The site on this bacterial HTH arsR-type domain-containing protein posed a mixed chemical problem. Its loops offered backbone groups for hydrogen bonding, its prolines and aromatic rings offered nonpolar surface, and glutamates and lysines placed both charges among them.

Target sequence: MDLKTATEIGKCLSNETRFQIMEWLKEPEKNFPPHETLKHFNDGVCVTYIQEKAGLSQSTISTYLTNMEKCGLLISTRHGKWSYLKRNENTIGKFIKFLK

Starting nanobody (VHH) sequence: EVQLVESGGGLVQAGGSLRLFCAASGFTVSIGNMAWLRQAPGKRREWVAYIYKDGRIFYADSVRDRFTISRDNAKNTVSLQMNSLKPEDTAIYFCAARANPDDDDDSSGPPLTHWGQGTQVTVSS

Modelled complex:
């Protein structure tokens, strides 16, 4: 991971809500109700559940999650009409190693 | 049009109990997935309890074993029985519903589309 990439991740995390989303996604089963059809969190949490827990407008949360995906912190997987988001542990691990 | 109206809020002493009700109206909308959420002053809104149309029920860890969500389809209502109340349960409690459009293929579906105005619960120490 180079300095430019680490800087973009830092910019992504420069917001308390985006930090909070990363923390919630550490333990999806504790923080979110199970999905109705997709009965696991292996591909992450549906964007609607994240929006509802954050209590923000759809436009605001969509911007946040898009930025977090683009900086490499989140992985998005689509099932039907909805996106599911999980932590990119590989990117997070590289960022932590960079800071050490 | 779907309307959700909460009732049963009020002031109660710590250790006490309270039952909230959410009355739904609207002849064109099936109440499939229902939730109770709460927001304390200066805090983010949080999920309290969720009931799916298939009957699965889930609670936030902070309220597990103290709160019980139930649904009465004949009365078109959802209720939240709150026992062993604590001061940290003080919040505005919202009832909300997720409509299930024809093309949804998972349980999270569209966002919660219908919200009540909220009912205040205050737990005194």
């Amino acid at each position: 991971m180079d300095l430019k990439t680490a800087t973009e991740i830092g910019k992504c995390l420069s917001n308390e809500t985006r930090f909070q989303i990363m923390e919630w996604l550490k333990e999806p089963e504790k923080n979110f109700p199970p999905h109705e059809t997709l009965k696991h969190f292996n591909d992450g949490v549906c964007v609607t559940y994240i929006q509802e827990k954050a209590g923000l407008s759809q436009s605001t949360i969509s911007t946040y999650l898009t930025n977090m995906e683009k900086c490499g912190l989140l992985i998005s997987t689509r099932h039907g009409k909805w996106s599911y988001l999980k932590r990119n542990e590989n990117t997070i691990g590289k960022f932590i190693k960079f800071l050490k | 049009e779907v309307q959700l109206v909460e009732s049963g809020g009020g002031l109660v002493q710590a250790g006490g109990s309270l039952r909230l009700f959410c009355a739904a109206s609207g002849f064109t909308v099936s109440i499939g997935n229902m939730a109770w959420l709460r927001q304390a002053p200066g805090k983010r809104r949080e999920w309290v309890a969720y009931i799916y149309k298939d009957g699965r029920i889930f609670y936030a860890d902070s309220v597990r074993d103290r709160f019980t969500i139930s649904r009465d389809n004949a009365k078109n209502t959802v209720s939240l029985q709150m026992n062993s109340l604590k001061p940290e349960d003080t919040a505005i409690y919202f009832c909300a519903a997720r409509a299930n459009p024809d093309d949804d293929d998972d349980s999270s579906g569209p966002p919660l589309t219908h919200w009540g105005q909220g009912t205040q619960v205050t737990v005194s120490s």

Numbering is sequential along each chain, not an antibody scheme. All structures and outcomes were computed, and none was tested experimentally.

In the starting model, the binder's CDR2 met the target's P33–E36 loop, CDR3 reached from that loop to target E52, K81 and W82, and framework W47 rested against target P33 and the Y49–K53 helix. Each variant made replacements in the baseline, the best binder design up to that point.

## Variant 1: F58M/D106E

Binder F58 lay against target P33 and P34, and D106 hydrogen-bonded to target Y84. The variant ranked worse and could not be placed reliably, so contacts offered no explanation.

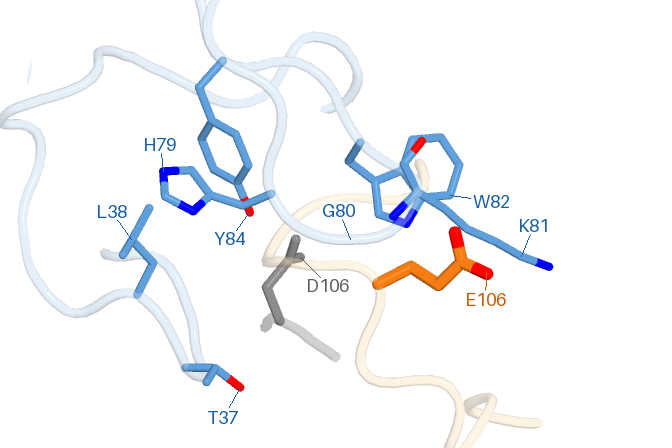
D106E overlaid on the baseline pose near target K81, W82 and Y84, with the old side chain gray, the new one orange and target residues blue. Dashes in these pictures mark polar contacts in a single prediction; only those that persist from model to model count as bonds in the text.

## Variant 2: Y52F/D54Y/R56H

In CDR2, Y52 hydrogen-bonded to target Y49 and the P34 backbone, R56 bonded to the target backbone at H35 and E36, and D54 had no steady partner. The replacements were predicted to destabilize the complex. No dependable pose emerged, though losing the tyrosine hydroxyl may have contributed.

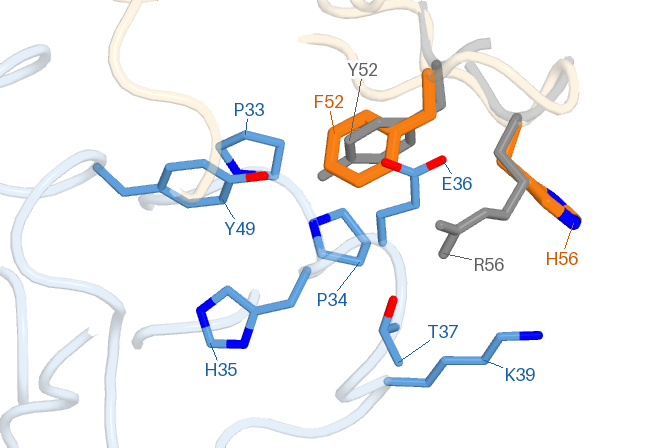
Y52F and R56H overlaid on the baseline pose near target P34, H35, E36 and Y49.

## Variant 3: S108V/G109L

In CDR3, S108 touched target C46 and Y49, while G109 grazed target T48 and W82. This pair ranked worse, with an uncertain pose. Larger nonpolar side chains may have crowded the loop.

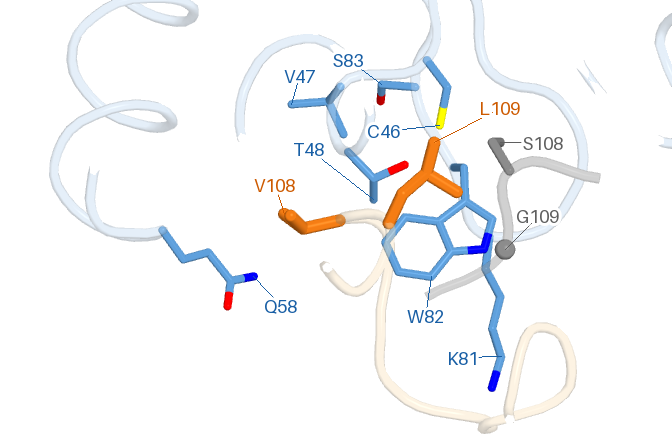
S108V and G109L superimposed on the baseline pose beside target C46, T48 and W82.

## Variant 4: F58Y/D105K/D106N

Binder F58 covered the target prolines, D105 brushed target K81, and D106 bonded to target Y84. The ranking was essentially unchanged, and the baseline stayed. Y58 retained target P34, K105 grazed target T37, and N106 had no steady partner, suggesting that the Y84 bond was dispensable here.

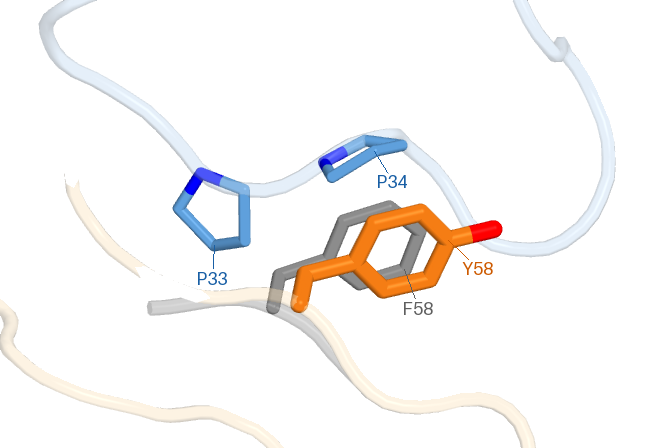
F58Y beside target P33 and P34.

## Variant 5: S107N/L112N

Binder S107 hydrogen-bonded to the target's H35–T37 backbone, and L112 met target E52 through packing and a backbone hydrogen bond. Predicted destabilization followed. Without a reliable pose, the cost could not be traced to either asparagine.

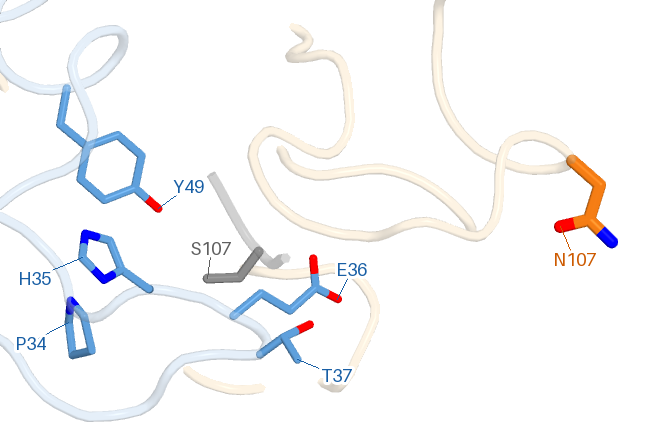
S107N overlaid on the baseline pose near target H35, E36 and T37.

## Variant 6: Y50P/K53N/F58Y

In CDR2, Y50 and K53 only skimmed target Y49 and E36, respectively, while F58 contacted the target prolines. The variant ranked level with the baseline and was not kept. P50 reached target P33, N53 hydrogen-bonded to target E36, and Y58 held both prolines, so added contacts brought no net gain.

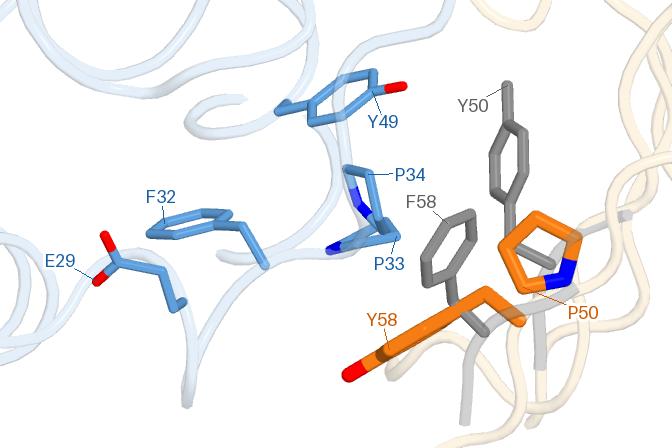
F58Y and Y50P with target P33, P34 and Y49.

## Variant 7: S108D/P110W

Binder S108 sat against target C46 and Y49, and P110 against target W82. The pair ranked far better and became the baseline.

D108 nestled against target H35, T37 and Y84, hydrogen-bonding to Y84 and the E36–L38 backbone. W110 kept the contact with target W82, and binder D106 gained bonds to target K81 and W82. A carboxylate can accept hydrogen bonds from successive backbone amides, which probably anchored CDR3, while tryptophan offered a broader packing surface. Neither replacement was tested alone.

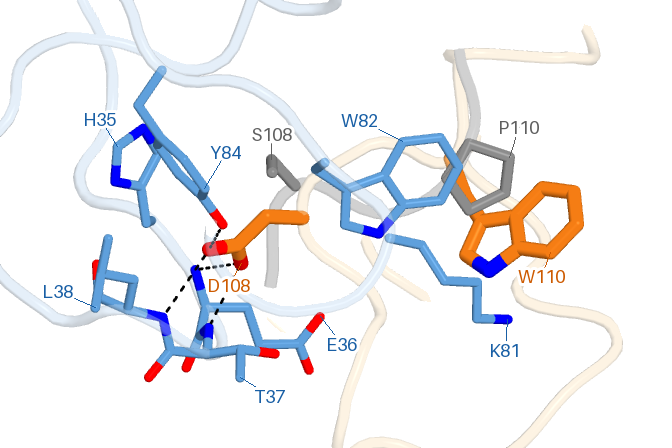
S108D and P110W among target H35–L38, W82 and Y84.

## Variant 8: D108E/G109L

Binder D108 held the target's E36–L38 backbone and Y84, and the G109 backbone bonded to target T48. These replacements were predicted to destabilize the complex greatly, and the pose became uncertain. Glutamate preserved the charge, so its extra length, the leucine's bulk, or both were plausible causes.

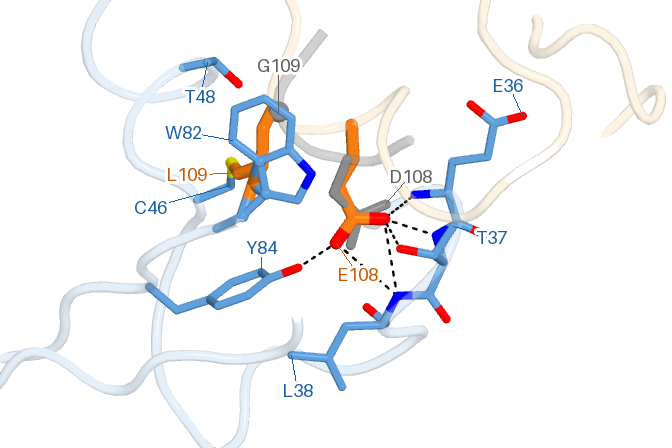
D108E and G109L near target T37, T48 and Y84.

## Variant 9: D106N/D108I/L112K

Binder D106 engaged target K81 and W82, D108 the target's E36–L38 loop, and L112 target E52. The result ranked far worse, with no trustworthy placement. Isoleucine cannot reproduce aspartate's side-chain hydrogen bonds, which may explain part of the loss.

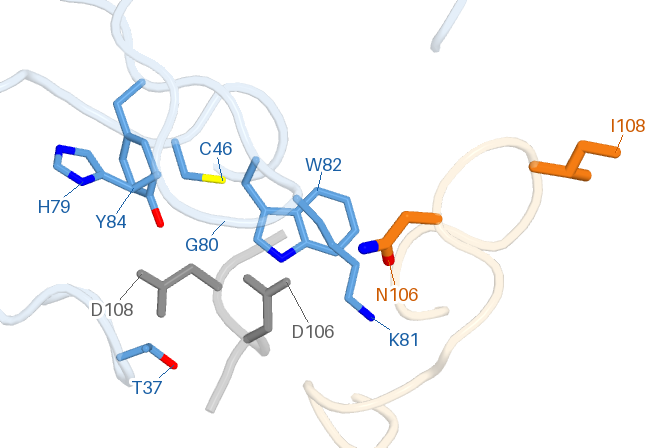
D108I and D106N superimposed on the baseline pose near target T37, K81, W82 and Y84.

## Variant 10: S107P/D108G

Binder S107 hydrogen-bonded to target E36 and T37, alongside D108's bonds to the same loop. A large destabilization was predicted, and no pose was convincing. Proline removed a backbone donor and glycine the carboxylate, probably undermining this polar network.

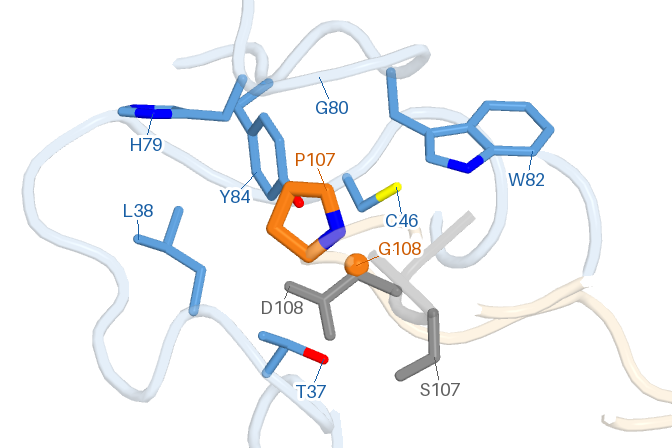
S107P and D108G near target T37, L38 and Y84.

## Variant 11: F58Y/L112H

Binder F58 touched target F32, P33 and P34, while L112 held target E52. The variant ranked worse. Its pose shifted: Y58 retained only target P34, H112 left target E52 to graze target Q58, and binder D102 and D106 lost bonds to target K81. Because F58Y had appeared in neutral variants, L112H seemed the likelier cause.

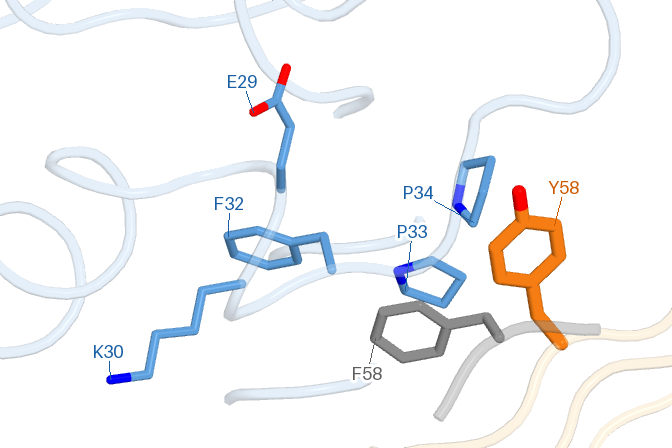
F58Y beside target F32, P33 and P34.

## Variant 12: D108I/P111N

Binder D108 bonded to the target's E36–L38 backbone, whereas P111 only brushed target T48 and E52. Replacing both gave a far worse ranking. The pose was unresolved, but loss of the aspartate was again the leading suspect.

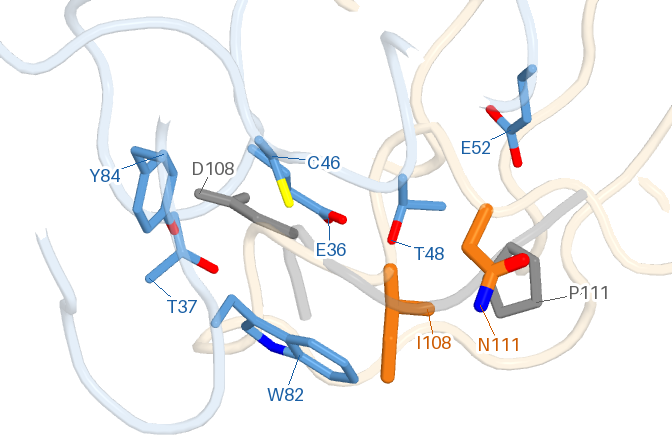
D108I and P111N overlaid on the baseline pose near target T37, T48, E52 and Y84.

## Variant 13: N33R/R98Y

N33 in CDR1 hydrogen-bonded to target E36, and binder R98 had no steady partner in this baseline. The pair was predicted to stabilize the complex and was carried forward. R33 formed a salt bridge with target E36, the binder's K53 backbone also bonded to that glutamate, and Y98 remained unengaged. Charge pairing was the likely benefit, though it was not isolated.

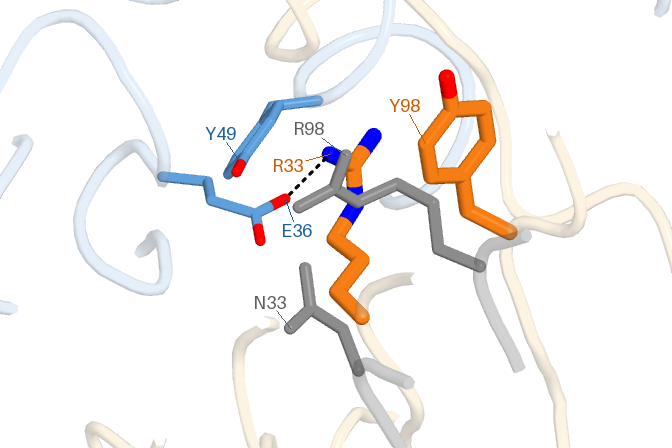
N33R and R98Y with target E36 and Y49.

## Variant 14: Y98R/S107M

Binder Y98 lacked a consistent contact, and S107 bonded to target E36 and T37. Predicted stability hardly moved, leaving the baseline in place. R98 formed a salt bridge with target E52, while M107 leaned on target E36 and kept the backbone bond to target T37. The serine hydroxyl was apparently dispensable, although a gain and a loss could have cancelled.

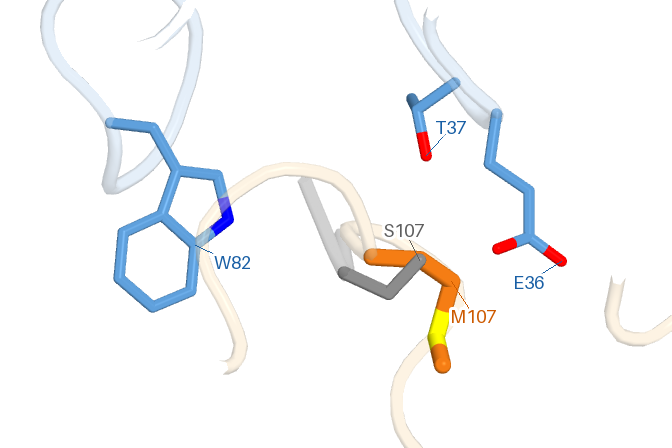
S107M near target E36, T37 and W82.

## Variant 15: F58W/Y98R/T113Q

Binder F58 by then touched only target P34, and neither Y98 nor T113 had a steady partner. This variant ranked better and became the baseline. W58 spanned target F32, P33 and P34, R98 lay against target Y49 and paired with target E52, and Q113 stayed unengaged. Framework R45 also gained hydrogen bonds to the target helix. The larger ring and restored salt bridge plausibly helped, but their shares were unknown.

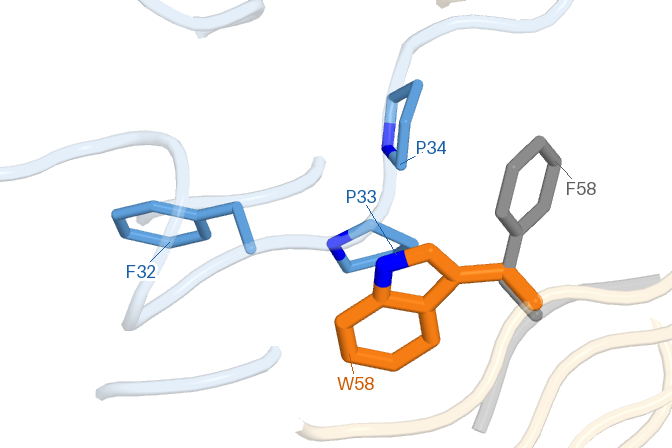
F58W beside target F32, P33 and P34.

## Variant 16: R56Y/W110A

Binder R56 sat near the like charge of target K39, and W110 rested on target W82. Together the replacements were predicted to destabilize the complex. Y56 found no steady partner, and A110 only skimmed target T48, E52 and W82. Lost aromatic packing probably outweighed any relief of repulsion.

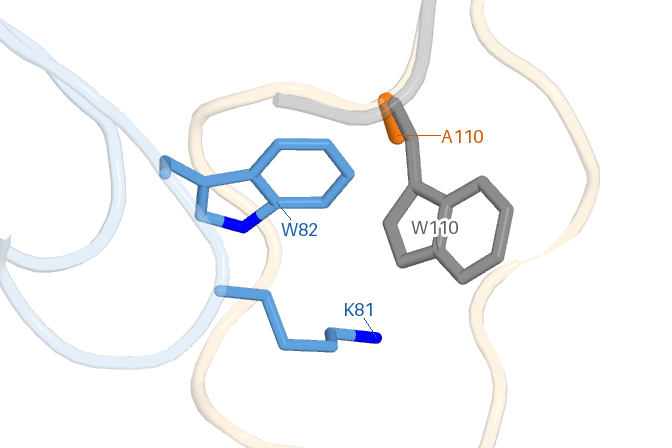
W110A beside target K81 and W82.

## Variant 17: R33Y/G109L

Binder R33 formed a salt bridge with target E36, and the G109 backbone bonded to target T48. The ranking was far worse. Y33 hydrogen-bonded to target E36, and L109 kept its backbone bond while adding contacts with target H35, C46 and W82. However, binder K53 and D105 lost backbone bonds to the target loop. The extra packing apparently could not offset lost charge pairing or a disturbed CDR3.

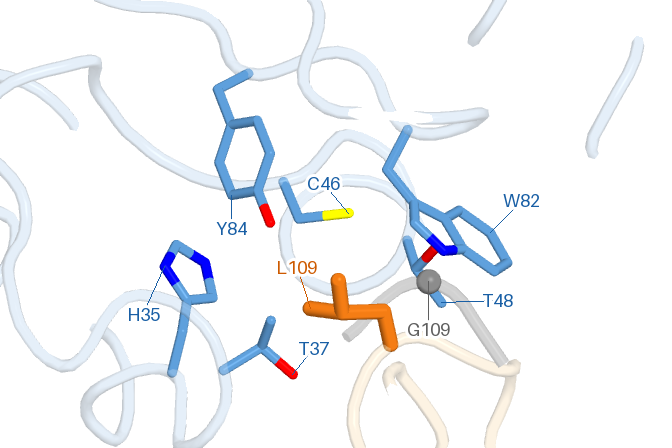
G109L among target H35, C46, T48 and W82.

## Variant 18: D106S/D108G

Binder D106 bonded to target K81 and W82, and D108 to target E36–L38 and Y84. Removing both carboxylates was predicted to destabilize the complex severely. S106 made a backbone bond to target T37, G108 retained only glancing contacts, and binder D104 lost its salt bridge to target K81. CDR3 had probably lost much of its hold on both target loops.

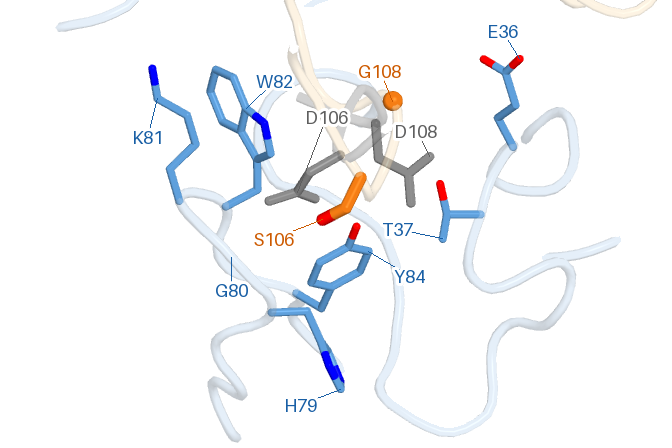
D106S and D108G near target E36, T37, K81, W82 and Y84.

## The resulting design

Variant 15 was the overall best and ranked far better than the start, with a confidently predicted interface. It carried N33R/F58W/S108D/P110W/T113Q, position 98 having returned to arginine.

Final sequence: EVQLVESGGGLVQAGGSLRLFCAASGFTVSIGRMAWLRQAPGKRREWVAYIYKDGRIWYADSVRDRFTISRDNAKNTVSLQMNSLKPEDTAIYFCAARANPDDDDDSDGWPLQHWGQGTQVTVSS

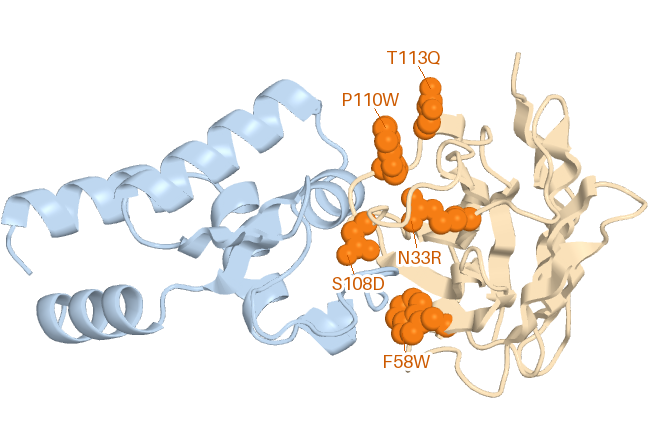
The whole final complex, with the target pale blue, the binder pale orange and side chains that differ from the start as orange spheres.

## What the predictions favored

The predictions most consistently favored aspartate at binder position 108, a short hydrogen-bond acceptor facing the target's E36–L38 backbone and Y84. Every variant that removed it ranked far worse, although each carried other replacements too. Nearby, acidic D104 and D106 engaged the target's K81 region.

Broad aromatic side chains suited the nonpolar patches, with binder W110 on target W82 and binder W58 across target F32–P34. Arginines suited the glutamates, with binder R33 at target E36 and, on weaker evidence, R98 at target E52. Binder Y52 and framework R44, R45 and W47 supplied further contacts, while position 107 accommodated methionine with its backbone bond intact.

The changes to avoid, all inferred from combined replacements, were losing D108, putting leucine in place of G109, trimming W110, and exchanging L112 for a polar or charged residue. Matching side-chain length and charge to each patch appeared to matter more than simply adding contacts.